# Nanobody mutants against At4g08455

The target was the BTB/POZ domain-containing protein At4g08455 from Arabidopsis thaliana.

Target sequence: MRCISCREEYLPRNAGTCKECYVEAGETEEELKREIDDLKAKVAFLRLSSSLDHGTSSTSRSFTDVVLIASEDNAGSPPIPAHKSVLVSRSPVFKAMLENEMEESLSGTIKISDVSYDALRTFVYYLYTAEACLDEQMACDLLVMSEKYQVKHLKSYCERFLVTKLSPDNSLMTYAFAHQHNAKHVLDAALSQIVENMDKLTKREEYMELVEKDPRLIVEIYEAYLSKQVNTAAGGTSTSKTS

Starting nanobody, numbered sequentially along the chain: EVQLVESGGGLVQPGGSLRLSCAASGFTFSKYAMYWVRQAPGKGLEWVSEISSSGSYTKYPDSVKGRFTISRDNAKNTLYLQMNSLRPEDTAVYYCAAGSYKVRGWPTSEYFDYRGQGTLVTVSS

Predicted starting complex, target first:
Amino acid sequence: MRCISCREEYLPRNAGTCKECYVEAGETEEELKREIDDLKAKVAFLRLSSSLDHGTSSTSRSFTDVVLIASEDNAGSPPIPAHKSVLVSRSPVFKAMLENEMEESLSGTIKISDVSYDALRTFVYYLYTAEACLDEQMACDLLVMSEKYQVKHLKSYCERFLVTKLSPDNSLMTYAFAHQHNAKHVLDAALSQIVENMDKLTKREEYMELVEKDPRLIVEIYEAYLSKQVNTAAGGTSTSKTS
Amino acid sequence: EVQLVESGGGLVQPGGSLRLSCAASGFTFSKYAMYWVRQAPGKGLEWVSEISSSGSYTKYPDSVKGRFTISRDNAKNTLYLQMNSLRPEDTAVYYCAAGSYKVRGWPTSEYFDYRGQGTLVTVSS
Repeated sequence: MRCISCREEYLPRNAGTCKECYVEAGETEEELKREIDDLKAKVAFLRLSSSLDHGTSSTSRSFTDVVLIASEDNAGSPPIPAHKSVLVSRSPVFKAMLENEMEESLSGTIKISDVSYDALRTFVYYLYTAEACLDEQMACDLLVMSEKYQVKHLKSYCERFLVTKLSPDNSLMTYAFAHQHNAKHVLDAALSQIVENMDKLTKREEYMELVEKDPRLIVEIYEAYLSKQVNTAAGGTSTSKTS
Repeated sequence: EVQLVESGGGLVQPGGSLRLSCAASGFTFSKYAMYWVRQAPGKGLEWVSEISSSGSYTKYPDSVKGRFTISRDNAKNTLYLQMNSLRPEDTAVYYCAAGSYKVRGWPTSEYFDYRGQGTLVTVSS
């Protein structure tokens, strides 16, 4: 019996893995766990205490030098105090805005239109902590904001979340959303789901809506489907599907 | 920087016509469904028209259907609204807006991705 890891002959006690590779895998796992714990401790040390910045009664102690305002909120949402140095270090767009003596740099106020207060607050929190509490709506809102302000880490974070929420029922419209916002990881995952469920999805109402509203997306889906059929036919195991 | 700049508003008599334009920049215009929305004095935003990213699909509420025509020119990154047979109740600030595709089964945003500053249309004798 050969080890599936190192290909060495072994006694069949460890179901396809020799004792030496099984022990090495266990030792590697423990080393990785220690590395993860060490990294978590470093992150905890380096992370700014956002609760002290946002949970205290006085922002003057935090040395904030700019405020962000969700200008679409007519209910007078509170300004979000922040540090220019944090915004600049996380976003090339804020860097250009704040370093070039633009109106925002001089006034100390950044007005952001077409965003909820909750989305803006969560966005700022992410710039400080690399964490955000997401649901499907927040992930979409923050993905759009991450593209607008060029915060690649947040875009990737939102994409990973949206992939976990992907299902055949939402795959067509998720594809359209991801295509619109250049969210490649979500795009590829949604396209794969669409191609695998093509016969079911071509009968759905949202498919007909896309045919009417953006037929170029439908062409791209079919091109991907055809490419998979050619590659699978070369492998000799394909089941042809028609729509 | 994303910009949506509306123009073409003004004062017009009832029964008259106006054509609004919206110049877009800073985003991929041809990937977005576009909207006209309006806000009458003392009221909230009201949807007025929708056009798909390709321009092949348009939609109107009953209040403007047959009188208003939305169109787009993706080569010029420009959105248009032709308004005919104008009535005093059409008086509002008109905004050009871009929206994301809505994913079914997920909560939908109340906000557009982008919206312009607006252009005032006054219909009065």

All structures and binding effects were computed predictions, and none was measured experimentally.

(1) With V to A at position 103 and W to F at position 106, predicted binding was weaker than for the parent sequence. In the binder's CDR3, V103 had rested against target M173, and W106 against target E136, C140, L162 and K165. The mutant could not be placed reliably, perhaps because both side chains shrank.

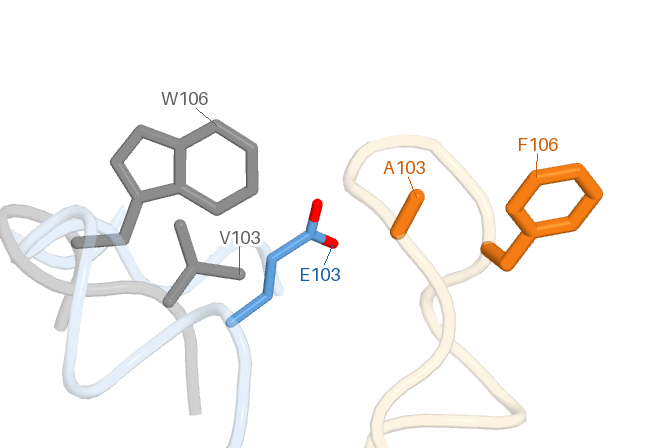
V to A at position 103 and W to F at position 106, with old side chains (gray) overlaid on the new pose (orange) and target E103 in blue. Each close-up shows one of several predicted models, with close polar atoms joined by dashes; the text counts only contacts that most of the models share.

(2) Y to F at position 101 with Y to W at position 111 was predicted to underperform the parent sequence. In CDR3, Y101 had hydrogen-bonded to target D214, and Y111 had lain against target E72, D114 and S116. Phenylalanine lacks tyrosine's hydroxyl, but without a dependable pose neither mutation could be singled out.

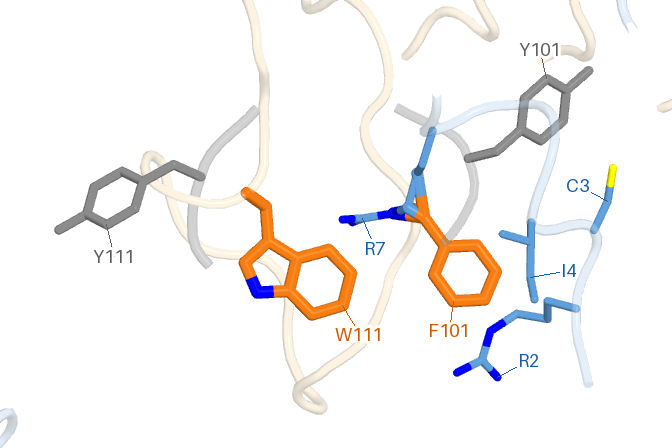
Overlay of Y to F at position 101 and Y to W at position 111, with target R2, C3, I4 and R7.

(3) Following K to R at position 102 and W to F at position 106, the complex showed impaired predicted binding. Binder K102 had only grazed target M173, whereas binder W106 had covered the patch around target C140. The new pose was too uncertain to explain the loss.

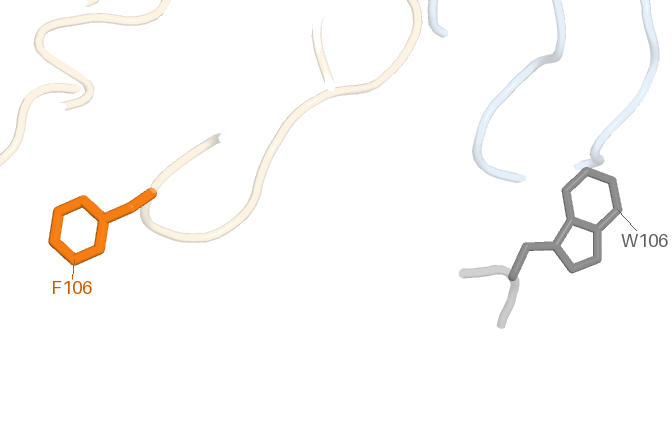
W to F at position 106, with the old binder overlaid on the new pose.

(4) The mutant with R to F at position 104 and W to K at position 106 was predicted to engage the target more strongly, and became the parent sequence. Binder R104 had formed a salt bridge with target E209. Its replacement lay against target E136, C140, L162 and N170, largely taking over the tryptophan's patch, while binder K106 made no lasting contact. Binder V103 also gained target C140 and T174. This repacking may have outweighed the loss of backbone hydrogen bonds to target Q137.

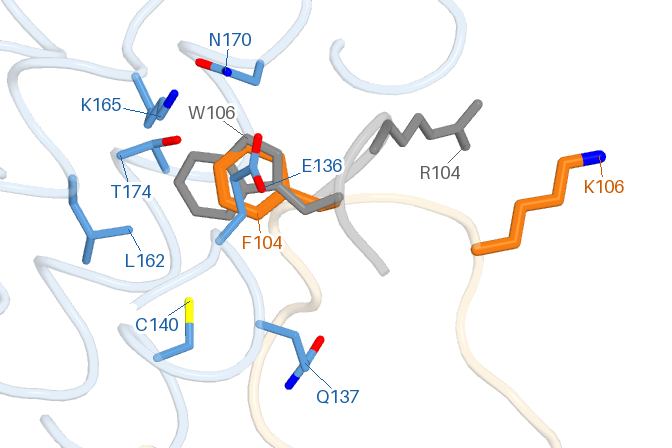
R to F at position 104 and W to K at position 106, with target E136, C140, L162 and N170.

(5) Relative to the parent sequence, the mutant with S to W at position 53, F to R at position 104 and K to W at position 106 was expected to bind far worse. It amounted to the starting nanobody with tryptophan in CDR2, where serine had just brushed target D214 and R216. No reliable pose emerged; crowding there may have compounded the loss of binder F104.

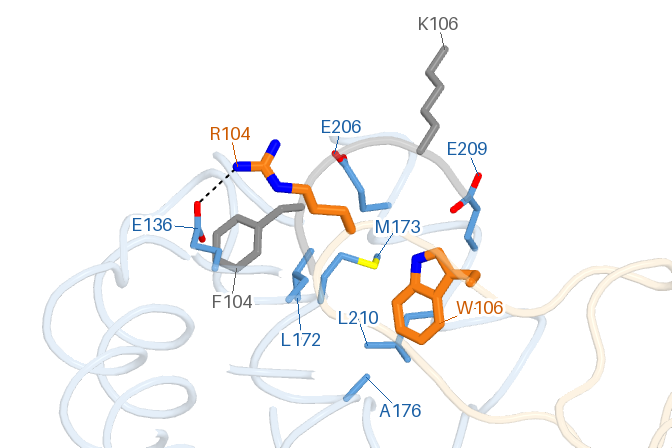
F to R at position 104 and K to W at position 106, with target E136, M173, E206 and E209.

(6) Predicted binding strength with A to W at position 33, F to R at position 104 and K to W at position 106 was far lower than for the parent sequence. The same reversions accompanied a bulky residue in CDR1, where A33 had made no consistent target contact. Tryptophan may have disturbed the neighboring loops, but the complex was too uncertain to tell.

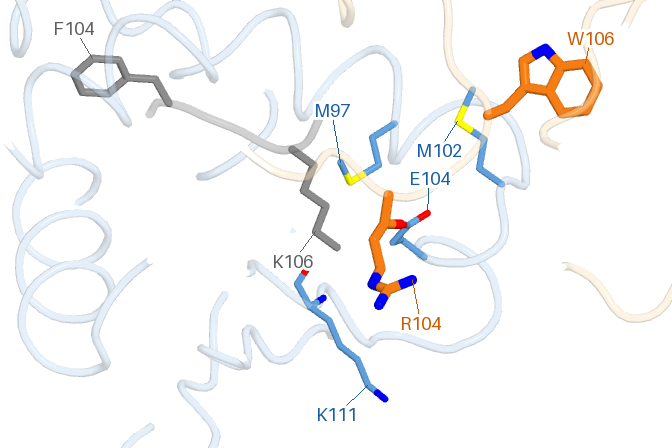
Overlay of F to R at position 104 and K to W at position 106, with target M97, M102, E104 and K111.

(7) K to H at position 31 with Y to V at position 101 underperformed the parent sequence in predicted binding. In CDR1, K31 had hydrogen-bonded to target H179, Q180 and N182. Binder Y101 had nestled among target M173, A176, F177 and L210 while reaching D214, a span valine probably could not cover. The mutant had no trustworthy pose, and either mutation could have contributed.

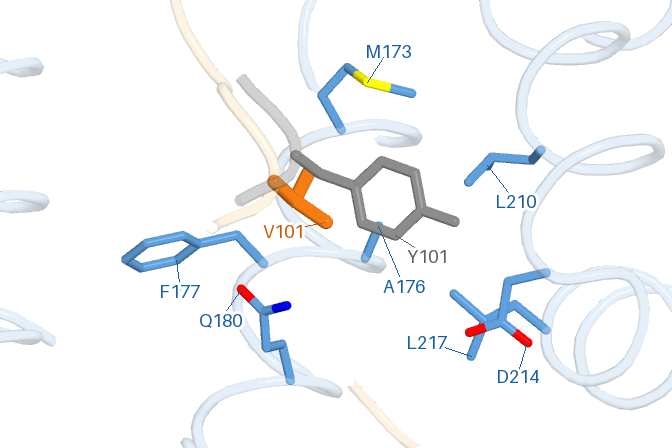
Y to V at position 101, with target M173, A176, F177, L210 and D214.

(8) Following V to P at position 103, F to R at position 104 and K to F at position 106, predicted binding improved, and this mutant became the parent sequence. P103 kept valine's contact with target C140 but lost target T174 and F177. Binder R104 replaced aromatic packing with a salt bridge to target E136, and binder K102 gained one to target D141. Unlike the lysine it replaced, binder F106 settled against target M173, E206, E209, L210 and K213. This sequence differed from mutant 1 only in having proline rather than alanine, suggesting that proline's rigidity favored this loop arrangement.

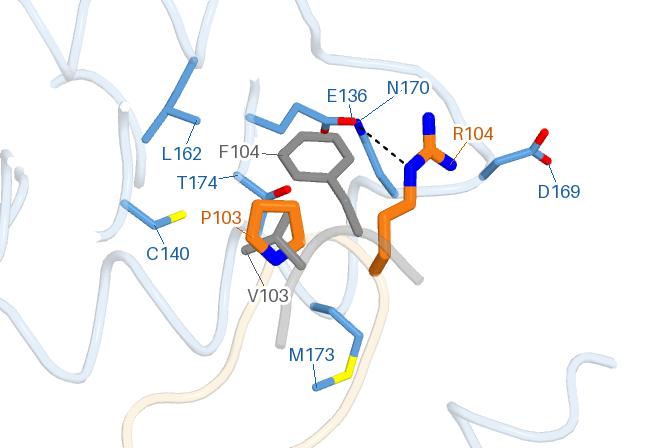
V to P at position 103 and F to R at position 104, with target E136, C140 and T174.

(9) The mutant with S to E at position 54, P to V at position 103 and F to W at position 106 was predicted to engage the target far less strongly than the parent sequence. Binder S54 had only skimmed target K213 and R216. The other mutations restored the starting CDR3, plausibly undoing its new packing, although no credible pose was found to confirm this.

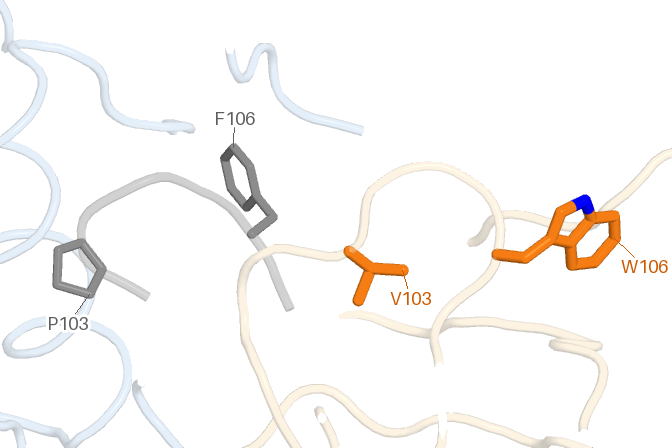
Overlay of P to V at position 103 and F to W at position 106.

(10) Relative to the parent sequence, S to Q at position 53 was expected to make binding far worse. Binder S53 had hydrogen-bonded to target D214 and R216. The longer glutamine may not have suited that geometry, but its placement remained unresolved.

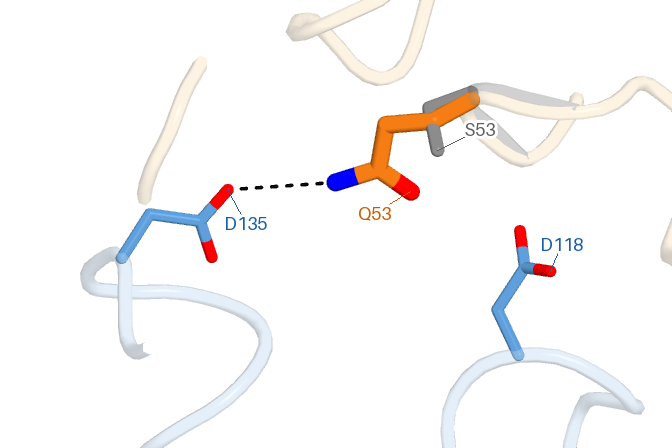
Overlay of S to Q at position 53, with target D118 and D135.

(11) Computed binding strength with S to W at position 53 was far below that of the parent sequence. Again no dependable pose emerged. A bulky indole was probably a poor substitute for the small hydroxyl beside target D214 and R216, consistent with mutant 5.

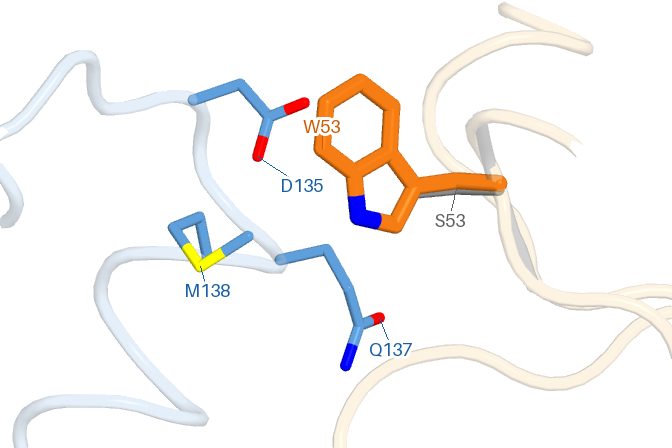
Overlay of S to W at position 53, with target D135, Q137 and M138.

(12) S to Q at position 53 with K to R at position 102 was predicted to far outperform the parent sequence, and both were carried forward. Binder Q53 kept a hydrogen bond to target D214, though not R216. Binder R102 retained the salt bridge to target D141 and added packing against target C140 and F177, plausibly through its broad guanidinium group. Only this arginine separated the sequence from mutant 10, so it accounted for the turnaround; whether glutamine helped alongside it remained unknown.

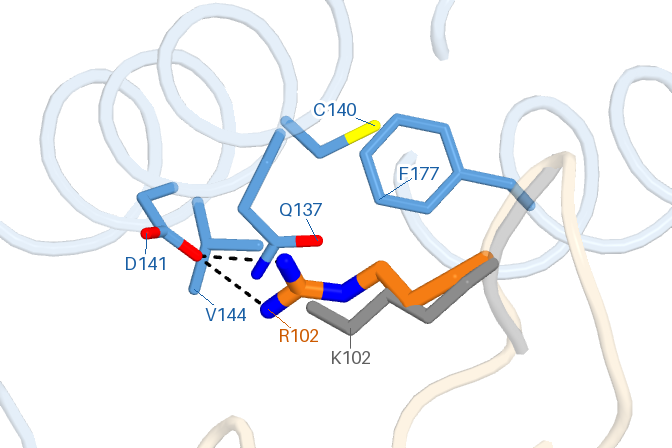
K to R at position 102, with target C140, D141 and F177.

(13) Following S to D at position 54 and R to F at position 104, modelled binding was impaired relative to the parent sequence. Binder S54 had lacked a stable contact, and aspartate scarcely reached target P215. Binder F104 exchanged the salt bridge to target E136 for packing against target E136, C140, L162, K165 and N170, possibly a poor trade.

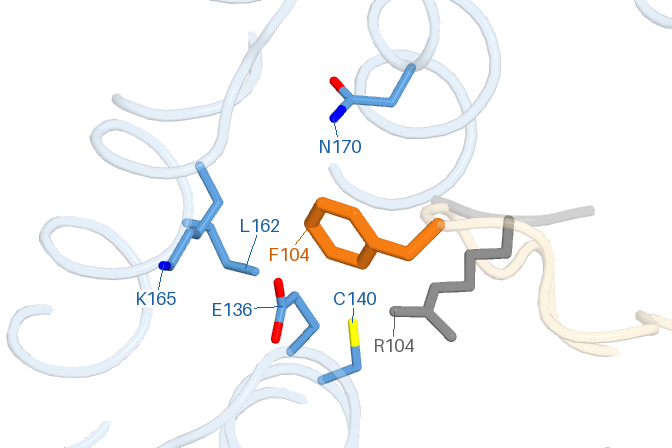
R to F at position 104, with target E136, C140, L162, K165 and N170.

(14) The mutant with G to I at position 105 was predicted to engage the target less strongly than the parent sequence. Both residues merely grazed target M173, which explained little. Binder Y101 lost packing against target D214, and binder F106 traded target E206 for K213, hinting that the branched side chain shifted the loop.

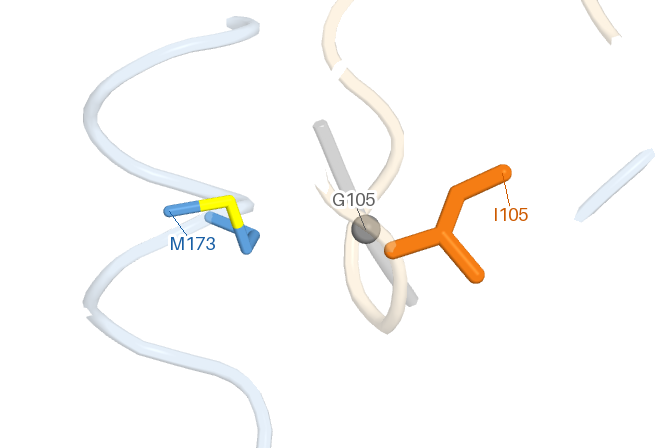
G to I at position 105, with target M173.

(15) Relative to the parent sequence, R to F at position 104 alone was expected to weaken binding. The ring again covered the patch around target C140 at the cost of the salt bridge to target E136, while binder F106 lost target M173 and E206. Phenylalanine had been part of the gain in mutant 4, so its value apparently depended on the surrounding loop.

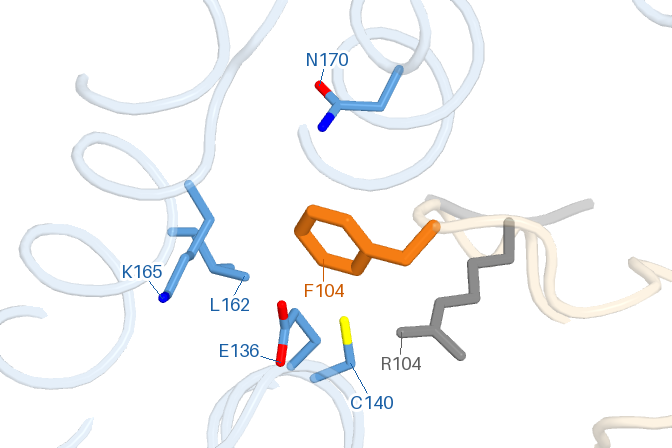
R to F at position 104, with target E136, C140, L162, K165 and N170.

Mutant 12 was the best overall, predicted to bind far better than the starting nanobody, with moderate confidence in its interface. It differed from the start by carrying Q53, R102, P103 and F106.

Final sequence: EVQLVESGGGLVQPGGSLRLSCAASGFTFSKYAMYWVRQAPGKGLEWVSEISQSGSYTKYPDSVKGRFTISRDNAKNTLYLQMNSLRPEDTAVYYCAAGSYRPRGFPTSEYFDYRGQGTLVTVSS

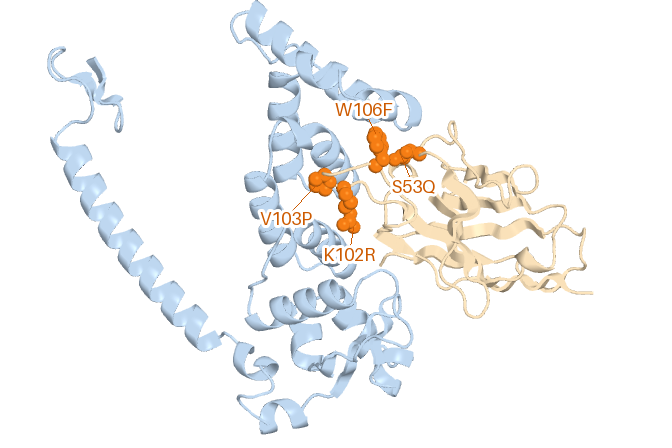
The final complex, with the target pale blue, the binder pale orange and the mutated side chains as orange spheres.

The predictions favored a binder whose CDR3 combined charge with aromatic packing against the target's helices. Arginines at positions 102 and 104 paired with target D141 and E136, tyrosine at 101 spanned target F177 to D214, and phenylalanine at 106 covered target M173 and L210. Proline at 103 and glycine at 105 probably shaped this loop, and R102 with F106 had not helped without the proline. Outside CDR3, binder K31 and Y32 hydrogen-bonded along target H179 to N182, and binder E50 paired with target K213, although none was tested alone. The predictions disfavored tryptophan at binder position 53, glutamine there without R102, isoleucine at 105 and, in the final loop, phenylalanine at 104.